Shaping a nanobody against a PepSY domain-containing protein

A tryptophan, with the largest ring system a side chain can offer, sits on a strand of our target, a PepSY domain-containing protein from Pseudomonadota. Our binder is a nanobody, numbered sequentially rather than by an antibody scheme. Every structure and outcome here is computed, and none is measured.

The target: MNIEAIKAAVDAGQTVHWVNTGYIVHKDSLGQYLITYRHGGSTIGLTDQSGTRLNGDEAEFYVVGANNDQS

The starting nanobody: EVQLVESGGGLVQPGGSLRLSCAASGSLSSNVNMAWYRQAPGKGRELVAGIDSNGYTEYADSVKGRFTISRDNAKNTLYLQMNSLRPEDTAVYYCAFLDMDVEIGRLSAYWGQGTLVTVSS

Here is the predicted structure of the unmutated complex.
């Protein structure tokens, strides 16, 4: 998923993960898109400060129910 | 430029045991989570077991009580002890190192090439 697809899915209330369900893309109350590891709460931005570079590989992001490698 | 090398796969009879290893070379952050995935012919890739940088572990229901994941942080090496193996455990097993570098704000997923495990009488 590219940046726009990820943001659109999160804005629509969908759950987006990176690689597995332990990594959750979400939007904070300030409108910032973040990625959090659910065990321990480590958090980084979805993109760089300019909003033009995704902080991970597009191929590893998926919306719930679309990832066939999830068990 | 992290590279992962899996080993320990092979042919084993039902009820047997195997131990998989996965060693990483290169530079990783202090916040690396490690996991084993498997893919059987004609099926999707599924999570088998994961272990985080704090030692929290999780297992697929189908392997609980039979498989044990562990890691050696000093060697950047991941292990999977597989006991009481069944024909349905037959798959290519992949290790994954999931590096969430909070200092530089980057996510990197590193995948091994896979090691075949065949459980057959």
């Amino acid at each position: 998923m590219n940046i726009e697809a990820i943001k659109a899915a999160v804005d629509a209330g969908q759950t987006v993960h990176w690689v597995n369900t332990g990594y959750i893309v979400h939007k904070d109350s300030l409108g910032q898109y973040l990625i959090t590891y659910r065990h321990g709460g480590s958090t980084i931005g979805l993109t760089d400060q300019s909003g033009t570079r995704l902080n991970g590989d597009e191929a590893e992001f998926y919306v719930v129910g679309a990832n066939n490698d999830q068990s | 430029e992290v590279q992962l090398v899996e080993s320990g796969g092979g042919l084993v009879q039902p009820g047997g045991s195997l131990r998989l290893s996965c060693a990483a070379s290169g530079s990783l952050s202090s916040n690396v989570n490690m996991a084993w995935y498997r893919q059987a012919p004609g099926k999707g890739r599924e999570l088998v077991a994961g272990i985080d940088s704090n030692g929290y572990t999780e297992y697929a229901d189908s392997v609980k009580g039979r498989f044990t994941i562990s890691r050696d942080n000093a060697k950047n090496t991941l292990y999977l002890q597989m006991n009481s193996l069944r024909p349905e455990d037959t798959a290519v097993y992949y290790c994954a190192f999931l590096d969430m570098d909070v200092e530089i704000g980057r996510l990197s997923a590193y995948w091994g090439q896979g090691t075949l495990v065949t459980v057959s009488s």

That tryptophan is W18. The binder's CDR3 loop lies across it and the target's Y23, I35 and I44, while CDR1 and CDR2 meet the target's Y37. Replacements are always in the binder, and each mutant is compared with the running best, initially this starting design.

Do Y56S, L98F and V102L together improve binding? Yes, the prediction is that they do. In CDR3, F98 meets the target's W18, V19 and Y23 as leucine did, and a ring may suit that largely aromatic patch better. L102 shifts from the target's I44 to S42, while S56 in CDR2 gives up contact with the target's H39. We cannot divide the credit, and all three enter the running best.

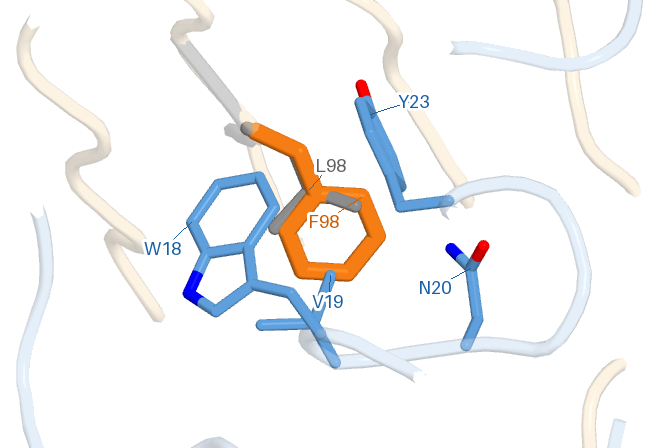
L98F beside the target's W18, V19, N20 and Y23, with the old side chain gray, the new one orange and target residues blue. The close-ups each come from a single predicted structure, whose polar contacts are dashed; the text goes by what most predictions agree on, which may be fewer bonds.

If D52Y, L102I and A109L were adopted, would they be worth keeping? No, predicted binding declines. Y52 in CDR2 reaches the target's H39 as well as Y37, I102 moves to its I44, and L109 settles against its W18, V19 and E60, which alanine only grazed. The binder's L107 leaves the target's N55 and G56, but the contacts offer no clear cause.

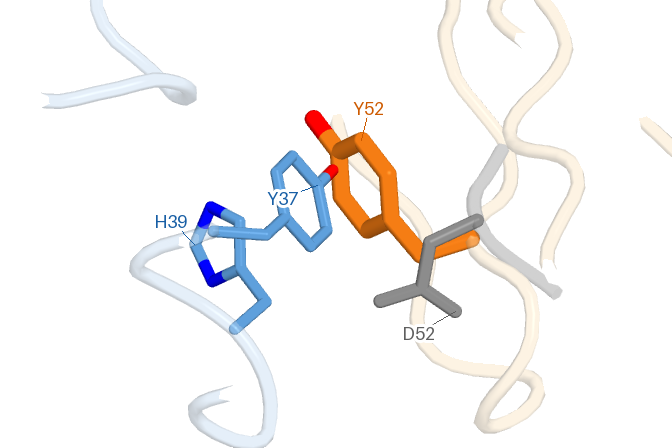
D52Y beside the target's Y37 and H39.

Do N33E, F98H and L107M reduce binding? Yes, in the model they do. E33 in CDR1 adds hydrogen bonds to the target's N20 and Y37, while H98 and M107 keep most of the old contacts. Perhaps a charge and a more polar ring are costly to bury among hydrophobic side chains.

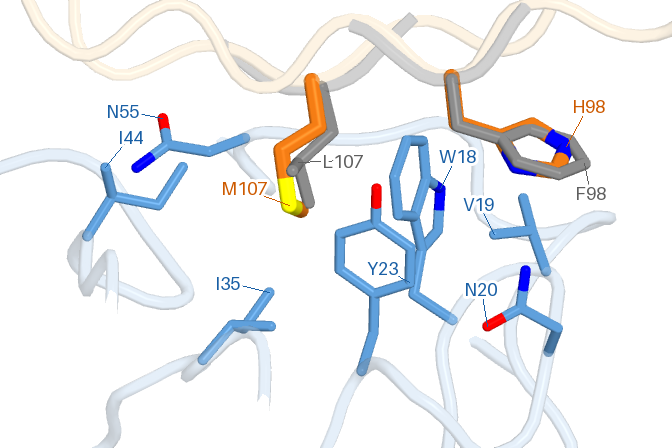
L107M and F98H with the target's W18, Y23, I35 and I44.

We need a binder at least as good as the running best. Does the mutant with G105E and R106Y clear that bar? Yes, and it is predicted to surpass it. E105 keeps glycine's backbone hydrogen bond to the target's N55, leans on its I44 and bonds to its G45 backbone. R106 sat near the target's R53, positive beside positive, whereas neutral Y106 lies along its N55 and G56. Relieving that repulsion plausibly helps. Both CDR3 replacements join the running best.

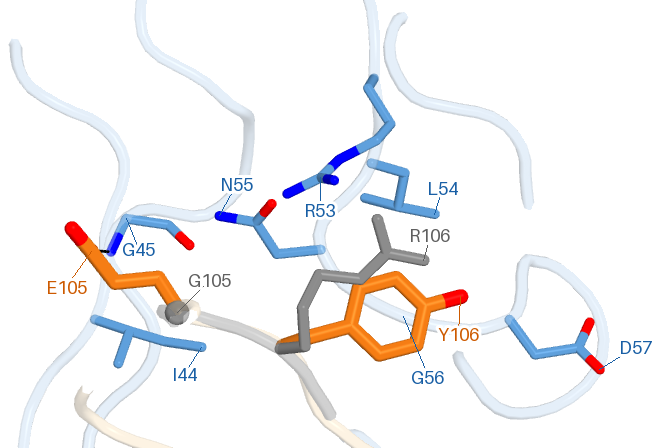
R106Y and G105E with the target's I44, G45, R53, N55 and G56.

Would we regret ordering F98L with Y106R? Probably, since predicted binding gets much worse. Both restore starting residues. L98 touches the same target residues as phenylalanine, but R106 again faces the target's R53, and the binder's M100 loses the target's Y23 and I35. Renewed repulsion and looser packing could both contribute.

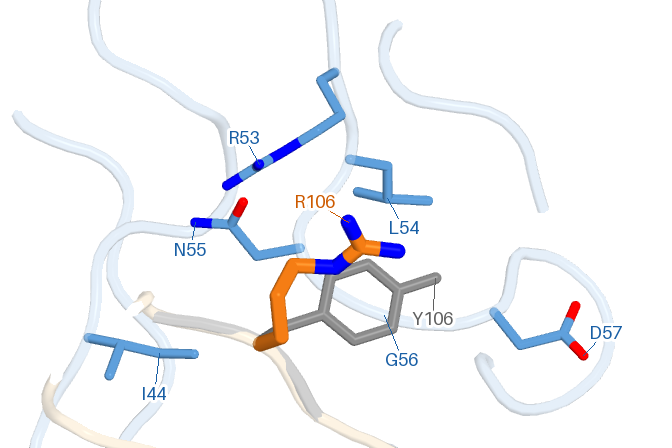
Y106R near the target's R53, N55 and G56.

Say we engineer in Y106S and L107N. Gain, loss or no real change? A large predicted loss. The model cannot place this mutant reliably, so we can reason only from what is removed. Y106 covered the target's N55 and G56, and L107 nestled among its W18, Y23, I35 and I44, greasy surroundings that should suit asparagine poorly.

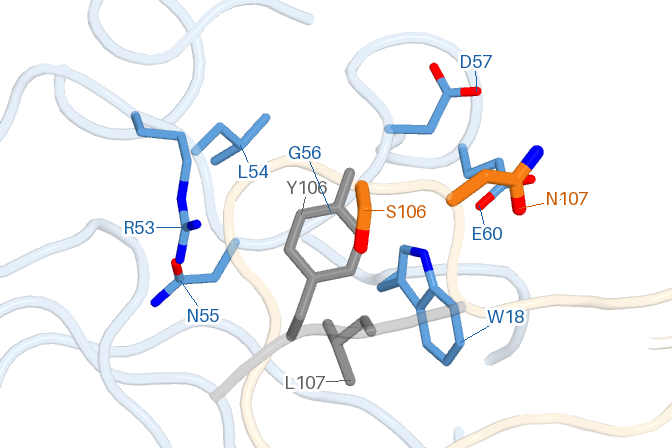
L107N and Y106S laid onto the earlier design's pose, near the target's W18, N55 and G56.

Do F98Y, Y106W and S108T improve binding? No, they make predicted binding worse. Y98 and W106 keep their predecessors' target partners, and T108, like serine, only brushes the target's W18. The contacts do not explain the decline, but an aromatic residue is evidently no guarantee.

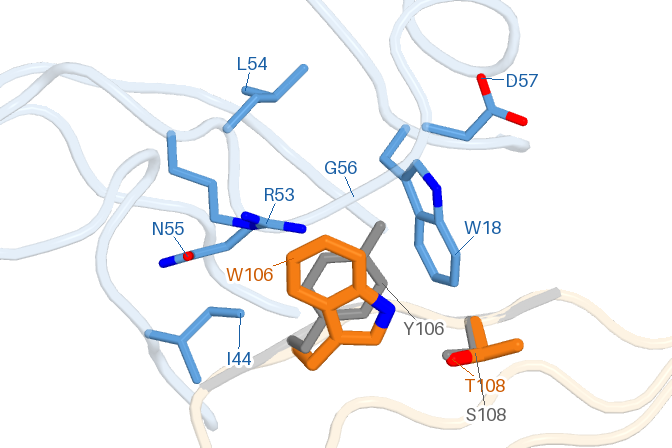
Y106W and S108T with the target's W18, N55 and G56.

Would N33I, D52T and L107T be worth keeping? No, computed binding falls sharply, and the nanobody shifts on the target. I33 cannot make asparagine's hydrogen bond to the target's Y23, and T52 scarcely reaches its Y37. T107 keeps the backbone pairing with the target's N55 and still meets W18, but loses Y23, I35 and I44. Threonine is probably too short and polar to fill leucine's place.

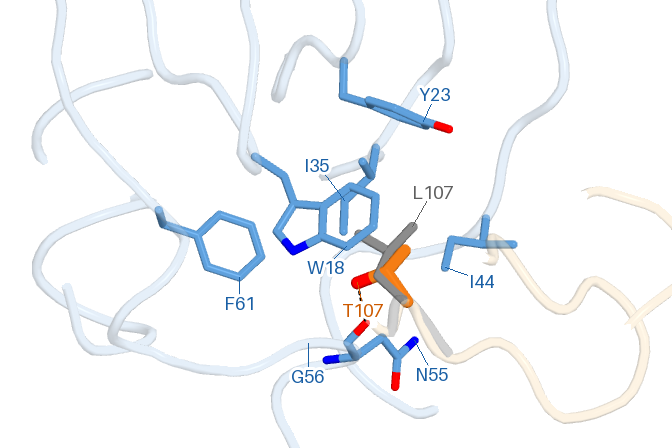
L107T among the target's W18, Y23, I35, I44 and N55.

Do D101S and Y106F reduce binding? Yes, greatly, by prediction, and no dependable arrangement of the complex emerges. D101 in CDR3 only skimmed the target's I44, and phenylalanine removes just the hydroxyl of Y106. That hydroxyl may matter, or the aspartate may support the loop's shape; we cannot tell which.

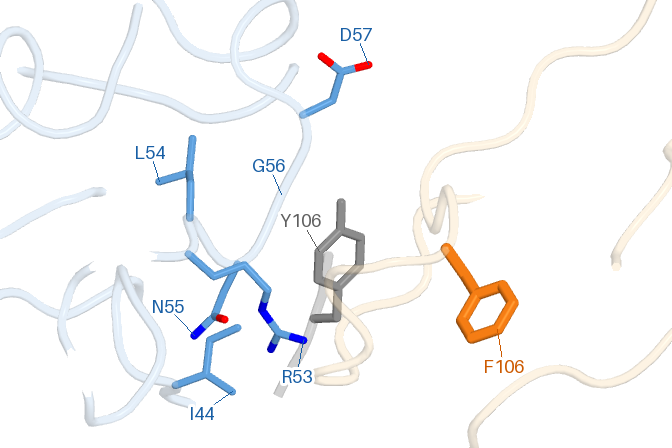
Y106F laid onto the earlier design's pose, near the target's R53, N55 and G56.

Does the mutant with Y106N and L107F at least match the running best? No, it is predicted to fall far short. N106 makes only glancing contact where tyrosine covered the target's N55 and G56. F107 reaches as far as the target's F61 but loses Y23, and the binder's M100 parts from the target's I35. The ring's extra reach apparently cannot offset these losses.

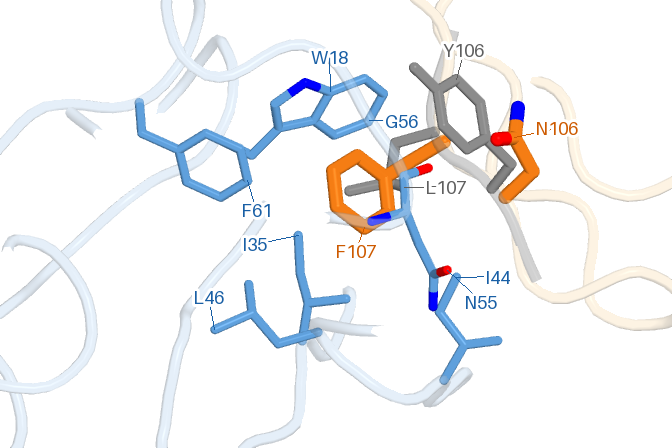
L107F and Y106N with the target's W18, I35, I44, N55 and F61.

Are L102P and Y106G replacements we would regret? Probably, as modelled binding drops steeply. Position 102 touches the target only lightly either way, while glycine leaves no side chain to lie on its N55 and G56. The binder's E105 also loses its bond to the target's G45. Stiffening the loop in one place and loosening it in another may disturb its shape.

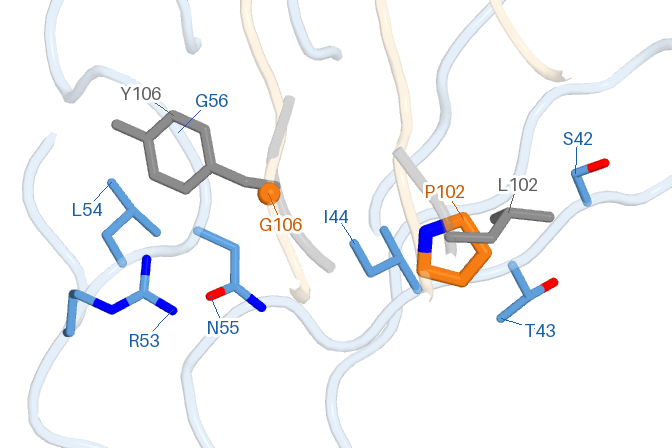
Y106G and L102P with the target's S42, I44, N55 and G56.

Suppose we make D52E and D99N. Gain, loss or no real change? A heavy loss, the prediction says. The longer E52 gains a hydrogen bond to the target's Y37 and reaches its H39, while position 99 in CDR3 stays at the fringe of its W18. These contacts leave the loss unexplained.

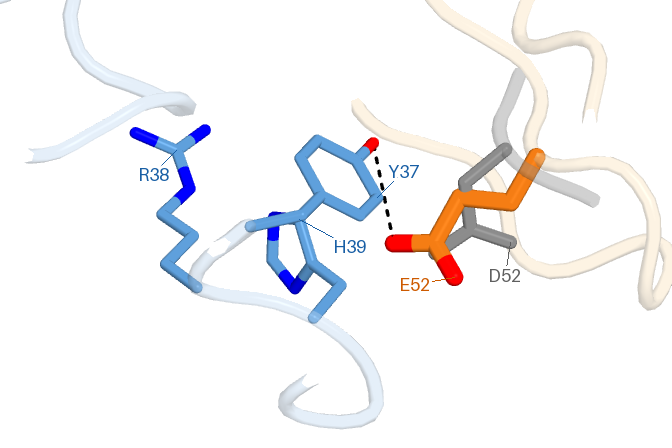
D52E beside the target's Y37, R38 and H39.

Do N31H, N33V and A109Y improve binding? No, predicted binding is far worse. Position 31 in CDR1 remains marginal to the target's S42. Y109 gains hydrogen bonds to the target's D57 and E60, but V33 forfeits the one to its Y23. That lost bond may matter, or tyrosine may be too bulky where alanine sat beside the target's W18.

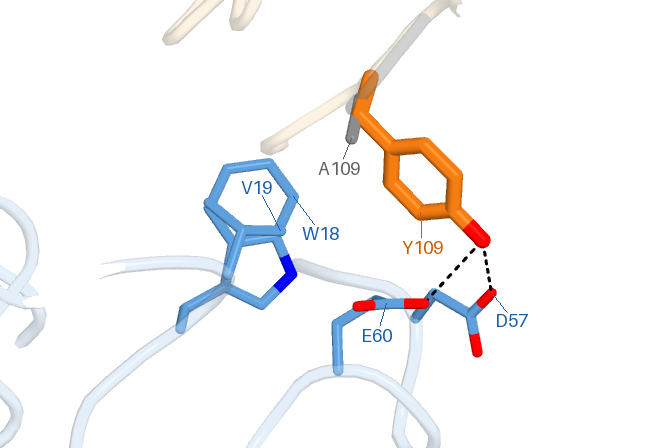
A109Y with the target's W18, V19, D57 and E60.

If we adopted N31S and Y106S, would they earn their place? No, binding is expected to decline steeply. S31, like asparagine, hardly meets the target's S42, while S106 gives up tyrosine's close contact with its N55 and G56. Position 106 is the likelier cause, which suggests that a hydroxyl without the ring is insufficient.

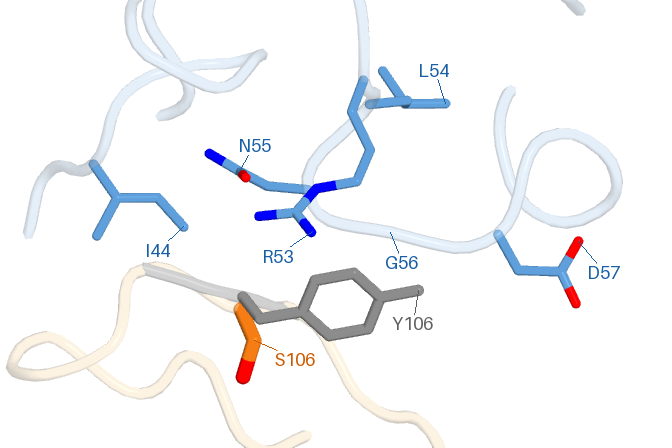
Y106S near the target's I44, N55 and G56.

Do M100F and L102I reduce binding? Yes, the computed reduction is large. M100 stretched across the target's Y23, I35, T36, S42 and I44. F100 trades T36 for Y37 and T43, I102 rests against the target's S42, and the binder's E105 loses its bond to the target's G45. A rigid ring may fit this surface less well than flexible methionine.

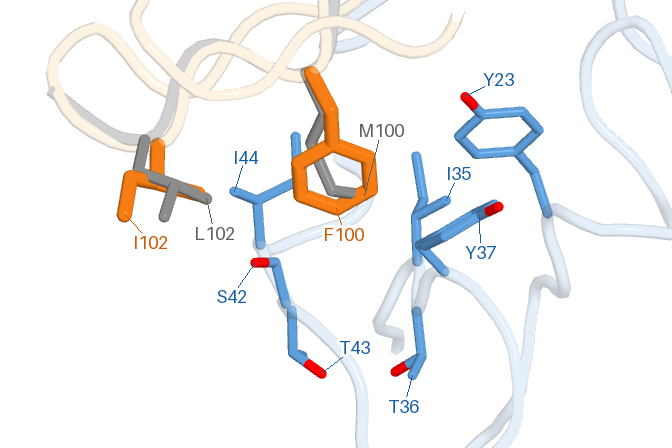
M100F and L102I with the target's Y23, I35, Y37, S42 and I44.

Does the mutant with E105P and A109P reach the standard of the running best? No, it is predicted to miss by a wide margin, with no trustworthy placement on the target. E105 met the target's I44, G45 and N55, and A109 its W18. Proline restricts the backbone and has no amide hydrogen to donate, so either replacement could distort CDR3.

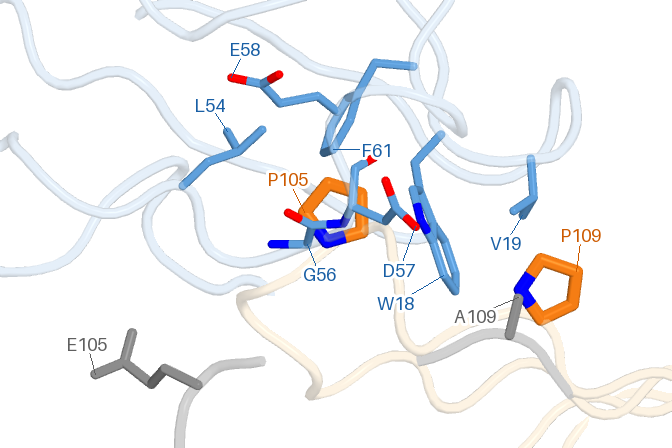
E105P and A109P laid onto the earlier design's pose, near the target's W18, V19 and G56.

Would we be sorry to order F98L, E105N and Y106R? Probably, because predicted binding gets worse. L98 keeps the same target partners, and R106 again approaches the target's R53. N105 retains the target's I44 and N55 but loses G45. Yet the decline is milder than with F98L and Y106R alone, so glutamate's bond to G45 need not be essential.

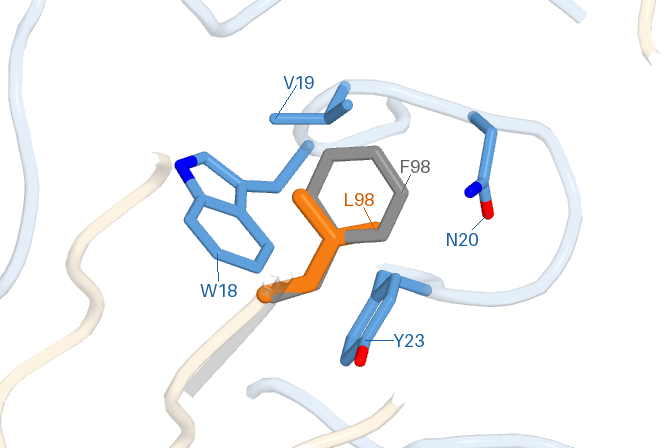
F98L beside the target's W18, V19, N20 and Y23.

Say we build in N33T and D99N. Gain, loss or no real change? A large loss in predicted binding. T33 keeps the hydrogen bond to the target's Y23 and adds one to its Y37, while N99 remains peripheral to its W18, so the contacts give no explanation. Both mutants carrying D99N fare badly, hinting that the aspartate supports the loop, though it is never replaced alone.

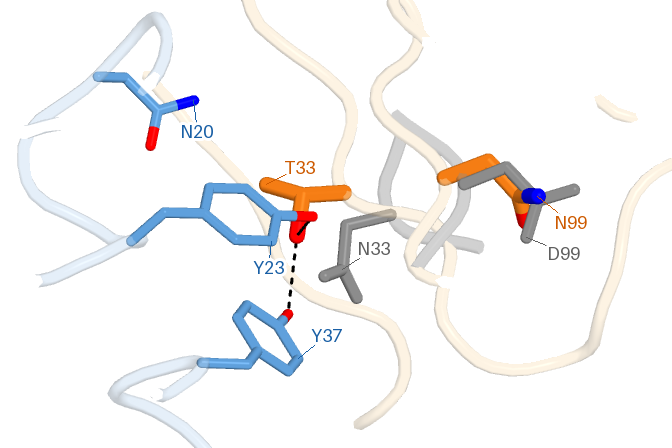
N33T and D99N with the target's N20, Y23 and Y37.

The best design overall carries Y56S, L98F, V102L, G105E and R106Y. It is predicted to bind better than the start, and its interface is modelled with confidence.

Its sequence: EVQLVESGGGLVQPGGSLRLSCAASGSLSSNVNMAWYRQAPGKGRELVAGIDSNGSTEYADSVKGRFTISRDNAKNTLYLQMNSLRPEDTAVYYCAFFDMDLEIEYLSAYWGQGTLVTVSS

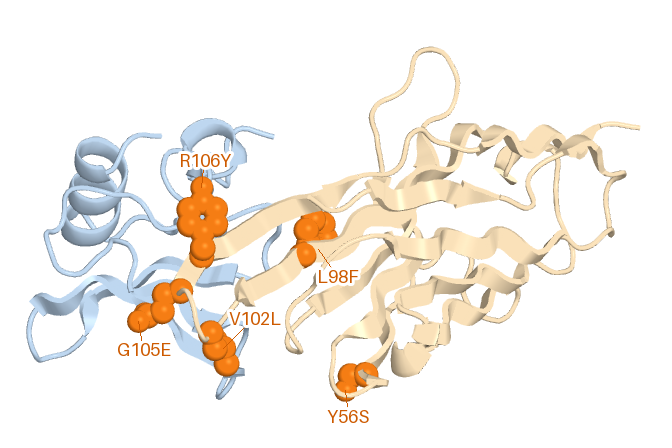
The whole final complex, with the target pale blue, the binder pale orange and side chains that differ from the start as orange spheres.

So what does this target want? Since replacements always come in groups, each preference is an inference. The predictions favor a hydrophobic CDR3, with F98 against the target's W18, V19 and Y23, flexible M100 across its Y23, I35 and I44, and L107 between its W18 and I44, pairing backbones with its N55. They favor tyrosine at binder position 106, along the target's N55 and G56, beside an E105 that reaches its I44 and G45. Around the edge, the binder keeps N33 bonded to the target's Y23, D52 against its Y37, E58 in a salt bridge with its R38, and small A109 beside its W18.

The predictions argue against a positive charge facing the target's R53, small residues at binder position 106, polar ones at 107 and prolines in CDR3. They also counsel caution with the binder's D99 and D101, which hardly touch the target, and with added bulk or hydrogen bonds at the edge, which repeatedly accompany weaker predicted binding.